# Substitutions in a Minibinder for a CheX-like Phosphatase Domain

The target is a chemotaxis phosphatase CheX-like domain-containing protein from Bacillales, and the binder is a minibinder of 63 residues.

Target sequence: MTQNLQNLLLNSVRASIGNMLPQTLDQTEVLTSNEPIRKDEIGVSINFTNSEYCMILDGQRVVFSRMSEAIFGMYMEGEMLDSCVSEIANIIAGRTTTILGEQGVALDITPPSLLEENYHFNNQANKLMLPISIQTVGDIRVVLLKEH

Starting binder sequence: LSRRRQAELLHRIALRLVKNEELKRELEEFYREVKAEEEVTEEILESFRDVVRFLLDEVKKER

This is the structural model for those sequences.
Amino acid sequence: MTQNLQNLLLNSVRASIGNMLPQTLDQTEVLTSNEPIRKDEIGVSINFTNSEYCMILDGQRVVFSRMSEAIFGMYMEGEMLDSCVSEIANIIAGRTTTILGEQGVALDITPPSLLEENYHFNNQANKLMLPISIQTVGDIRVVLLKEH
Amino acid sequence: LSRRRQAELLHRIALRLVKNEELKRELEEFYREVKAEEEVTEEILESFRDVVRFLLDEVKKER
Repeated sequence: MTQNLQNLLLNSVRASIGNMLPQTLDQTEVLTSNEPIRKDEIGVSINFTNSEYCMILDGQRVVFSRMSEAIFGMYMEGEMLDSCVSEIANIIAGRTTTILGEQGVALDITPPSLLEENYHFNNQANKLMLPISIQTVGDIRVVLLKEH
Repeated sequence: LSRRRQAELLHRIALRLVKNEELKRELEEFYREVKAEEEVTEEILESFRDVVRFLLDEVKKER
């Protein structure tokens, strides 16, 4: 499973994000990078089963707090915010599998896992970075990793 | 997101954090009332938000 699955995943993730928020999203561009990248303040990972792909959602806690208010009408902090970010990742990944299923690709997802404070991206993994700017909320990032 | 979906996600968010069995039963009881509504109005959703805020404040007091 190669470039075709990667493109389908990327396009499905983009579509999933675009349908989730009431705010206007700024145009997002996919970035590929050989350079090391670091986890932001909070991150959540979800694996796509039957594939080598992992999705990571990360960003600053304050941005996710604003996002929680925009989505749920509640400004969340602390452990509640951790749970909220996990559910946002679930929504994105779940819609992605639905879109892929409509295109004949059957993947499922694992439960979300909070990344440890000292998490480091595998420098050898292929990384696709999807930065997302949300008007009035701020910036978050989705990273697609292919583990070898 | 629809209001029904928002309530469902709020329920999932809260359920991960509420470990006390009495508080969990209260959460489930209030959420069952939301599920039973034919239409989730903004009034219903705001009431459920208040329940979630209250229960999570109780969780903090137990720690």

All the structures below, and every change in binding, are computed predictions; none has been measured.

## The outer face of helix 1, and helix 2

Binding was evaluated for L9Y, which is predicted to help binding by a large margin. Position 9 lies in the binder's helix 1, where Leu9 rests against the target's Phe72 and Ile91. Tyr9 keeps both neighbours and adds Glu87. Nearby, the binder's Arg16 gains a hydrogen bond to the backbone of the target's Ser83. These gains are modest, and account only in part for so large a change. L9Y joins the baseline.

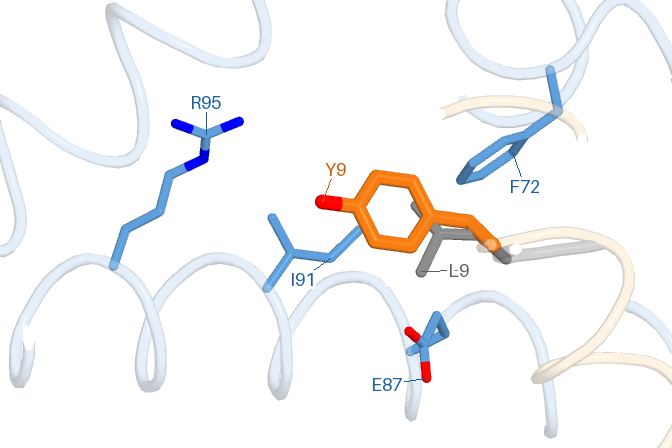
Close-up of L9Y, with the old side chain in gray, the new one in orange and the target's Phe72, Glu87, Ile91 and Arg95 in blue. These views use one predicted model apiece and draw its polar contacts as dashes; the text follows the consensus of the predictions, so the two can differ.

What E21P produces, where the target is concerned, is essentially unaltered predicted binding. Position 21 is in helix 2 of the binder. Neither the original glutamate nor the proline has a lasting contact with the target, so exchanging a charged side chain for a nonpolar one probably matters little to the interface. The baseline is kept.

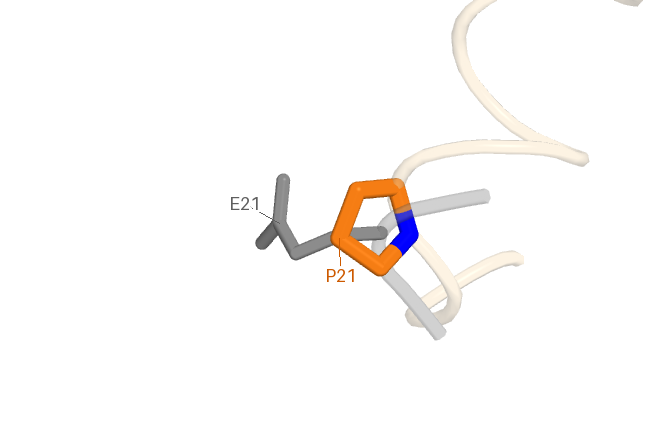
Close-up of E21P, where no target residue is close enough to be drawn.

## Arg16 and the Ser83–Glu87 surface

If the binder takes on R16W and R63L together, its engagement with the target will likely be severely impaired. In the baseline, Arg16 of helix 1 forms a salt bridge with the target's Glu87, hydrogen bonds to Ser83 and its backbone, and lies against Ser86. Trp16 still covers Ser83 and Ser86, and reaches Asp82, but has no charge to pair with Glu87. At the binder's C-terminal end, Leu63 also gives up a salt bridge with Glu79. The two losses cannot be separated here, and neither substitution is kept.

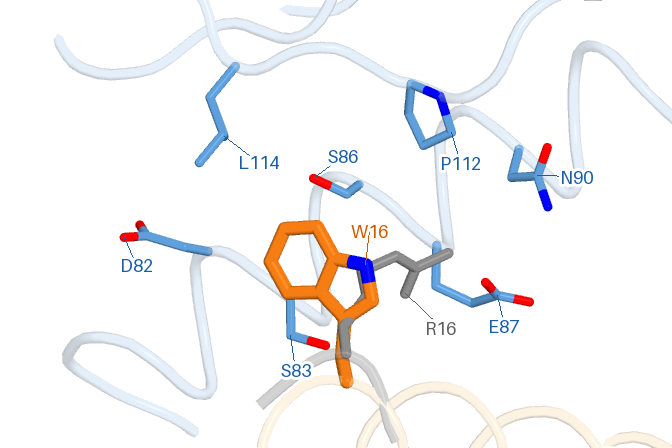
Close-up of R16W, with the target's Asp82, Ser83, Ser86, Glu87 and Pro112 among the residues drawn.

When K35R is introduced into the baseline, predicted binding to the target holds steady. Residue 35 is in helix 2, and neither lysine nor arginine makes a steady contact with the target there. The substitution also preserves the positive charge, so little would be expected to change. The baseline stands.

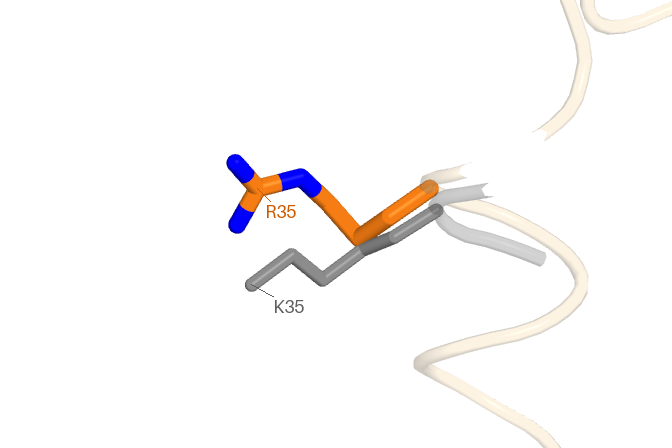
Close-up of K35R, where no target residue is close enough to be drawn.

With R16W and R53E tried together, binding to the target drops sharply, per model. Trp16 again lies over Ser83 and Ser86, this time also meeting Pro112, and again the salt bridge with Glu87 is gone. In helix 3, Arg53 lies along the target's Met74, whereas Glu53 only grazes it. The lost charge pairing at position 16 is a plausible contributor, but the mutant does not isolate it from the change at 53. The baseline is unchanged.

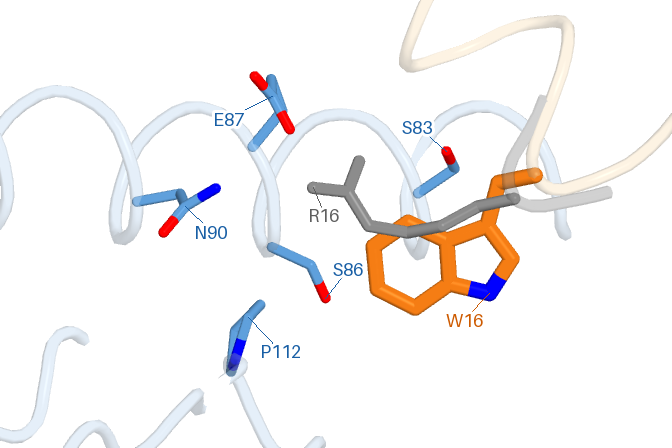
Close-up of R16W in the mutant that also carries R53E, with the target's Ser83, Ser86, Glu87, Asn90 and Pro112 drawn.

## Ile13 and its charged neighbours

Binding was evaluated for I13H, which is predicted to hurt binding badly. Ile13 sits in the middle of helix 1, its side chain against the target's Phe72, Met76, Ser83, Cys84 and Glu87, while its backbone hydrogen bonds to Ser83. With His13, the model no longer settles on a reliable placement for the residue. The likely reason is polarity: histidine is a poorer match than isoleucine for the nonpolar side chains of Phe72 and Met76. The baseline remains.

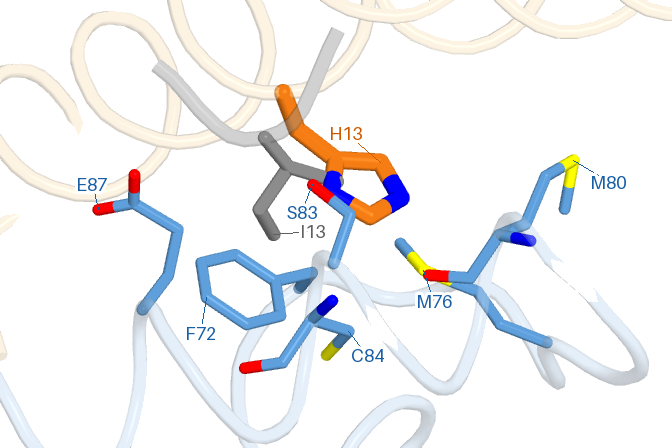
Close-up of I13H, with the target's Phe72, Met76, Met80, Ser83, Cys84 and Glu87 drawn.

What R16K and R49Y produce, where the target is concerned, is much weaker predicted binding. Arg16 holds Glu87 and Ser83 as before; Arg49, in helix 3, hydrogen bonds to the backbone of the target's Phe72 and lies against Gly73 and Met74. Neither Lys16 nor Tyr49 is placed with confidence. Lysine retains the positive charge, so charge alone seems insufficient at position 16, although the change at 49 may share the blame. The mutant is set aside.

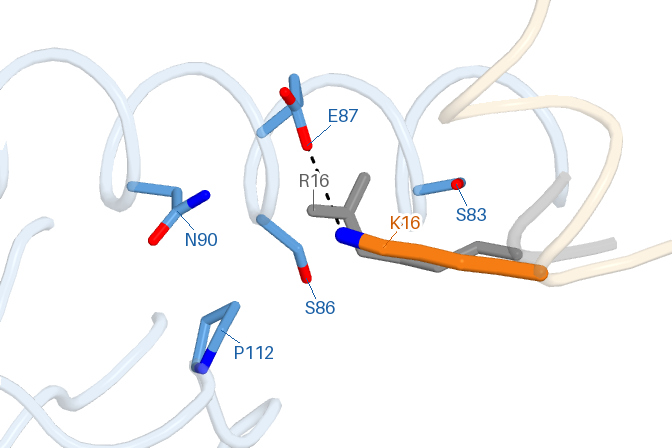
Close-up of R16K in the mutant that also carries R49Y, with the target's Ser83, Ser86, Glu87, Asn90 and Pro112 drawn.

If the binder takes on R12H and R16K, its engagement with the target will likely be impaired. Arg12, one helical turn before Arg16, forms its own salt bridge with Glu87. His12 stays against that glutamate and hydrogen bonds to it. Lys16, by contrast, makes only passing contact with Ser83 and Ser86, and the binder's Leu17 loses its contact with Ser83. The visible damage is thus mostly around position 16, though the two substitutions were made together. The baseline does not move.

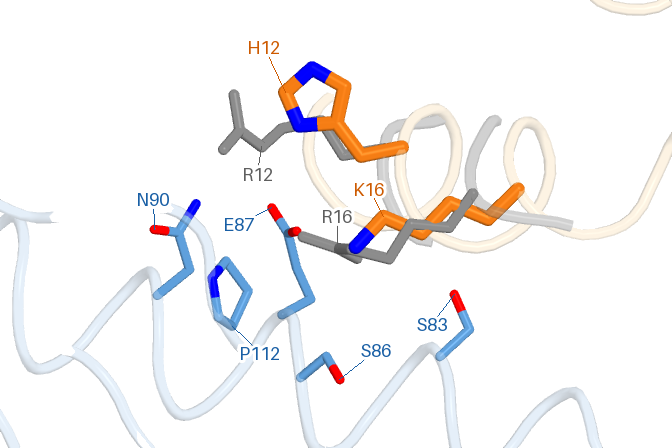
Close-up of R12H and R16K, with the target's Ser83, Ser86, Glu87, Asn90 and Pro112 drawn.

When R12Y and L56F are introduced into the baseline, predicted binding to the target declines. Tyr12 hydrogen bonds to Glu87 and Asn90 and touches Ile91. In helix 3, Phe56 meets Met74 and Met76 as well as Met80, the only one of the three that Leu56 reaches. Tyr9 and Leu1 gain neighbours too. Yet Ile13 loses both its backbone hydrogen bond to Ser83 and its packing there, and Arg16 loses its hydrogen bond to the Ser83 backbone. Perhaps the bulkier side chains gain contacts at the edges at the expense of the centre. Neither is carried forward.

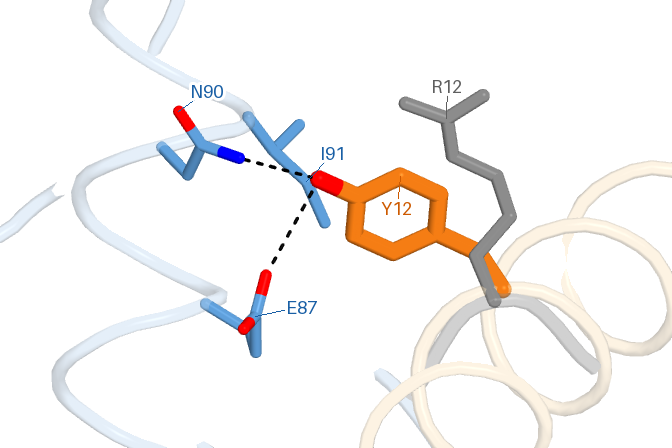
Close-up of R12Y, the old binder laid onto the new pose, with the target's Glu87, Asn90 and Ile91 drawn.

## The Phe72–Met74 patch and the central pocket

With Q6Y and R49M tried together, binding to the target drops steeply, per model. Gln6, near the start of helix 1, only brushes the target's Ile71, Phe72 and Gly73, and Tyr6 brushes Ile71 alone. Met49 stays near Phe72, Gly73 and Met74 but touches them lightly. It also cannot replace the hydrogen bond that the side chain of Arg49 makes to the Phe72 backbone, a likely part of the loss. The baseline is retained.

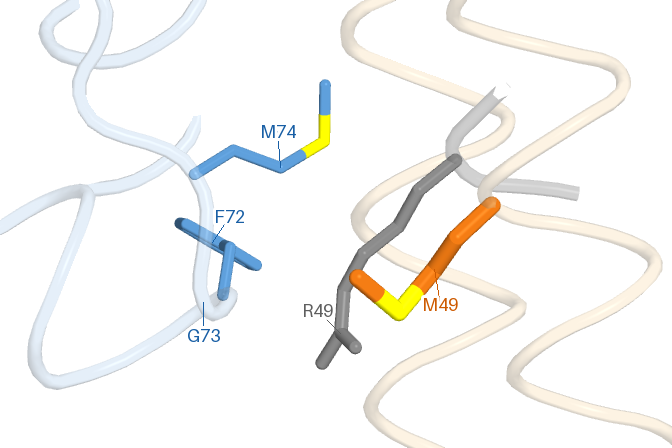
Close-up of R49M, with the target's Phe72, Gly73 and Met74 drawn.

Binding was evaluated for I13V, which is predicted to hurt binding, though less severely than histidine at the same position. Val13 keeps the backbone hydrogen bond to Ser83 and the contacts with Ser83, Cys84 and Glu87, but no longer reaches Phe72 or Met76. Leu10 beside it also loses Phe72. Valine is smaller than isoleucine, so it probably leaves this pocket underfilled. Ile13 stays.

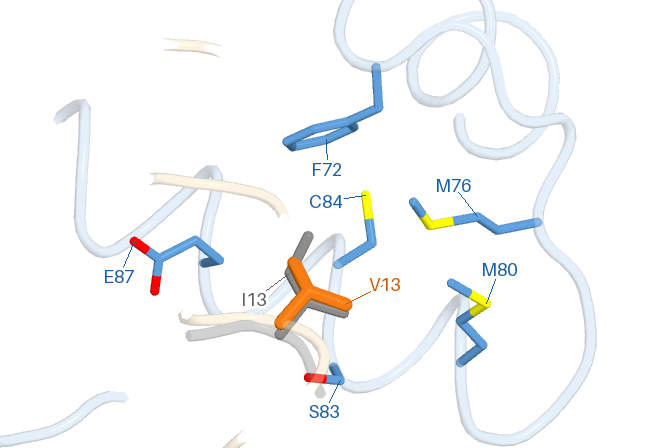
Close-up of I13V, with the target's Phe72, Met76, Met80, Ser83, Cys84 and Glu87 drawn.

What L10I and L56A produce, where the target is concerned, is tighter predicted binding. Ile10, in helix 1, keeps the contacts of Leu10 with Phe72 and Met74. Ala56 merely grazes Met80, where Leu56 lay firmly against it, while Val52, also in helix 3, gains contact with Met74. Some contacts of Arg16 and Leu17 disappear. The smaller residue at 56 may let helix 3 sit more comfortably, but the pair is untested separately. Both substitutions enter the baseline.

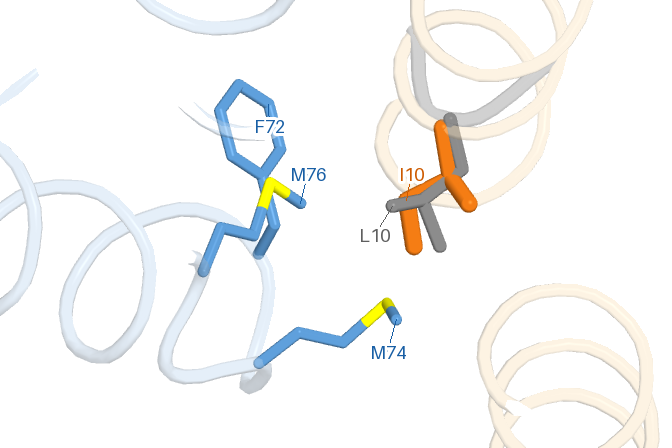
Close-up of L10I, with the target's Phe72, Met74 and Met76 drawn.

## Glu87 and the N-terminal end of the binder

If the binder takes on R12H, its engagement with the target will likely be preserved. Here the substitution stands alone. Arg12 has a salt bridge with Glu87; His12 replaces it with a hydrogen bond and remains against the same residue. One polar interaction probably stands in for the other. With no clear gain, Arg12 is retained.

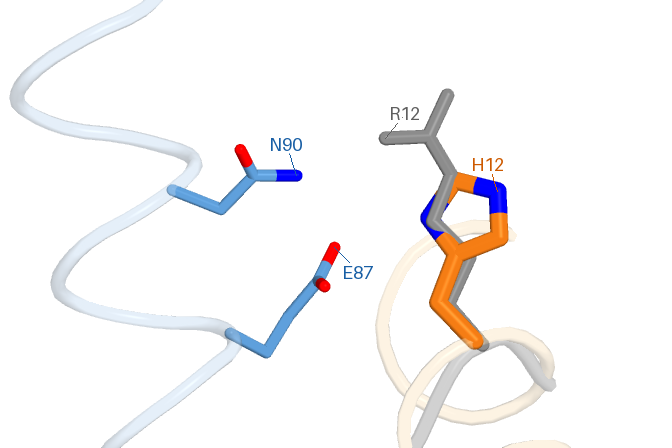
Close-up of R12H, with the target's Glu87 and Asn90 drawn.

When L1A and Y9G are introduced into the baseline, predicted binding to the target improves. Leu1, in the loop before helix 1, only skims Ile71, Phe72 and Arg95, and Ala1 has no steady contact. Tyr9 lies against Phe72 and Ile91, while Gly9, with no side chain to speak of, just touches Phe72 and Glu87. Arg16 also loses its hydrogen bond to the Ser83 backbone. The contacts do not explain this gain, and the two substitutions cannot be told apart. Both are carried forward.

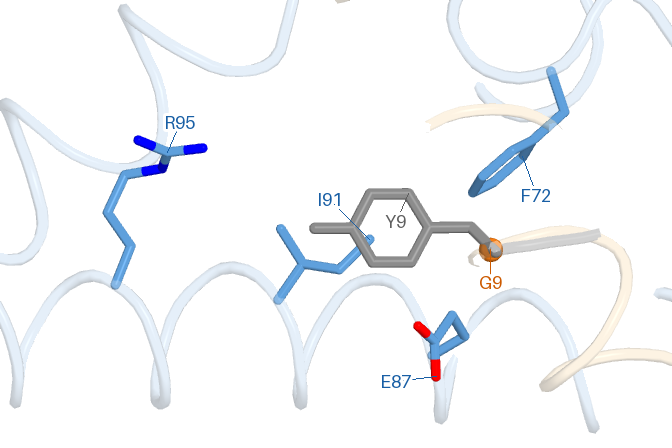
Close-up of Y9G, with the target's Phe72, Glu87, Ile91 and Arg95 drawn.

## Arg16 and the helix 3 contacts

With R16K and R49Q tried together, binding to the target falls heavily, per model. The baseline's Arg16 pairs with Glu87 and covers Ser83 and Ser86; its Arg49 hydrogen bonds to the Phe72 backbone and lies over Gly73 and Met74. The model gives no dependable position for Lys16 or Gln49. Both replacements are polar, which suggests that polarity by itself does not make up for the arginines. The baseline holds.

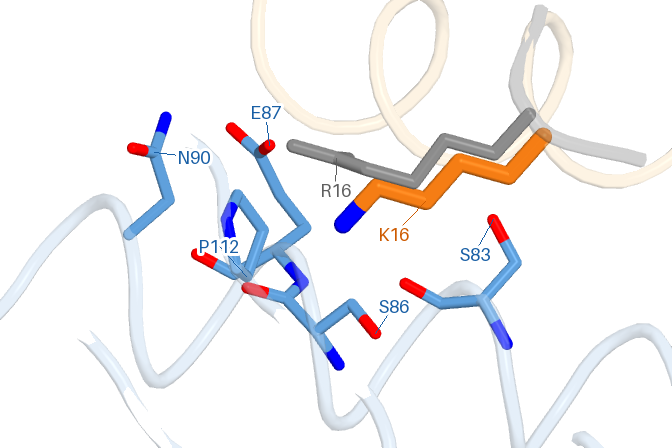
Close-up of R16K, the variant laid onto the earlier design's pose, with the target's Ser83, Ser86, Glu87, Asn90 and Pro112 drawn.

Binding was evaluated for V52R, which is predicted to hurt binding greatly. Val52 is a small nonpolar residue of helix 3 resting on the target's Met74. Arg52 cannot be placed with any certainty. A long, charged side chain is probably a poor fit where a compact nonpolar one meets methionine. Val52 is kept.

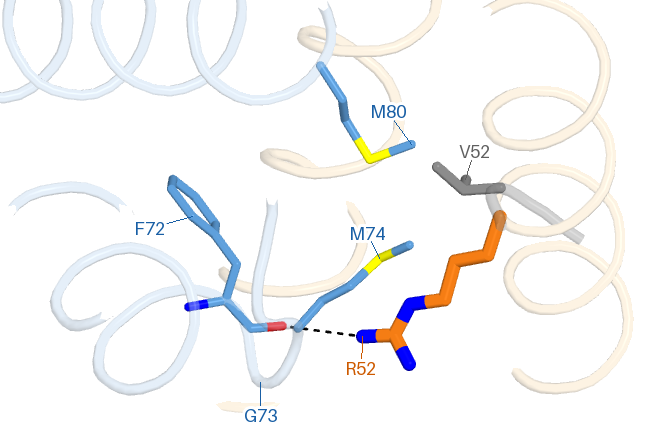
Close-up of V52R, with the target's Phe72, Gly73, Met74 and Met80 drawn.

What Q6E and R16G produce, where the target is concerned, is far weaker predicted binding. Gln6 contributes only light contact to begin with, whereas Arg16 supplies the salt bridge with Glu87. Gly16 has neither charge nor side chain to do so, which probably accounts for much of the loss, though Glu6 may add to it. Neither new residue is modelled reliably, and the baseline is untouched.

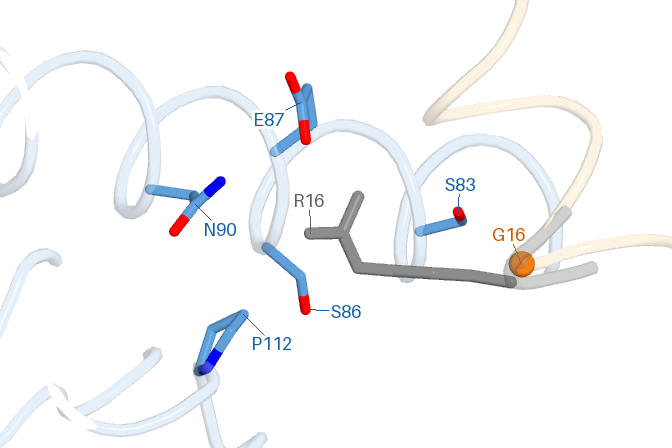
Close-up of R16G, the variant laid onto the earlier design's pose, with the target's Ser83, Ser86, Glu87, Asn90 and Pro112 drawn.

If the binder takes on L17K and R53K, its engagement with the target will likely be impaired. Leu17, in helix 1, lies against Glu79 and Met80; Lys17 keeps both and adds Ser83. Lys53 stays on Met74 as Arg53 did. Arg16 and Ala56 even gain contacts. The contacts therefore do not explain the decline, and it cannot be assigned to either lysine. The baseline is left as it was.

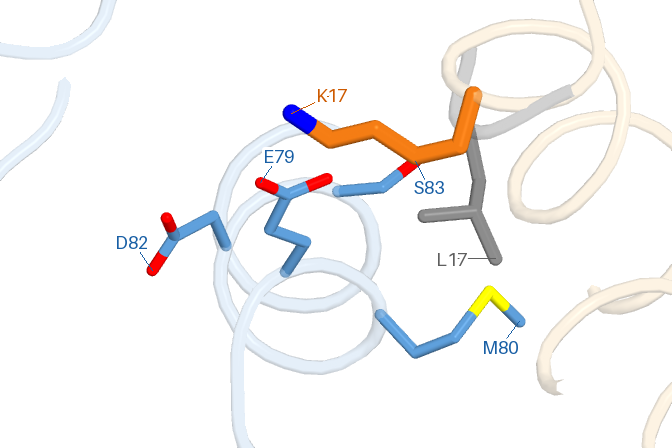
Close-up of L17K, with the target's Glu79, Met80, Asp82 and Ser83 drawn.

## The resulting binder

The best design is the L1A and Y9G mutant, which also carries L10I and L56A. Relative to the start, it has Ala1, Gly9, Ile10 and Ala56, and its predicted binding is far better.

Final binder sequence: ASRRRQAEGIHRIALRLVKNEELKRELEEFYREVKAEEEVTEEILESFRDVVRFLADEVKKER

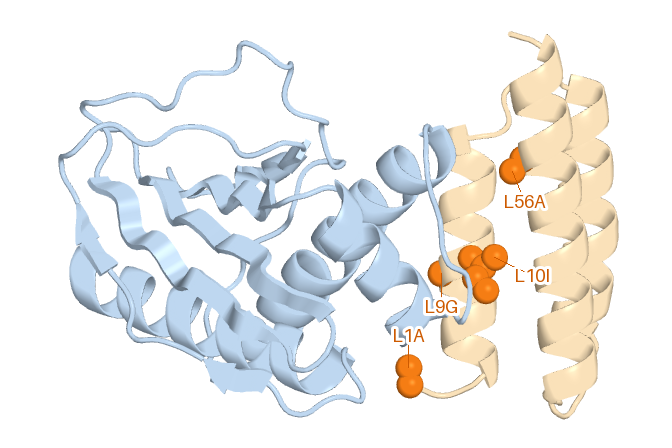
The whole final complex, with the target in pale blue, the binder in pale orange and the side chains that differ from the start as orange spheres.

## What this target wants from a binder

The predictions favor a nonpolar centre flanked by arginines. The clearest evidence is at position 13, where isoleucine fills the pocket by Phe72, Met76 and Cys84: valine alone weakens binding, and histidine alone does so severely. Position 52 favors a compact nonpolar residue against Met74, and arginine there is strongly disfavored.

Arginine is favored at position 16, facing Ser83 and Glu87. Tryptophan, lysine and glycine all accompany losses, though always alongside a second substitution. Arg49, which reaches the Phe72 backbone, is best kept on similar evidence: tyrosine, methionine and glutamine each appear in much weaker mutants, never alone. Position 12 is more tolerant, since histidine alone preserves binding by staying with Glu87.

Bulk is not always useful. Alanine at 56 and glycine at 9 both belong to improved mutants, but each arrived with a partner, and tyrosine at 9 had helped earlier. Lysines at 17 and 53 are best avoided as a pair. Positions 21 and 35, away from the target, offer little leverage on binding.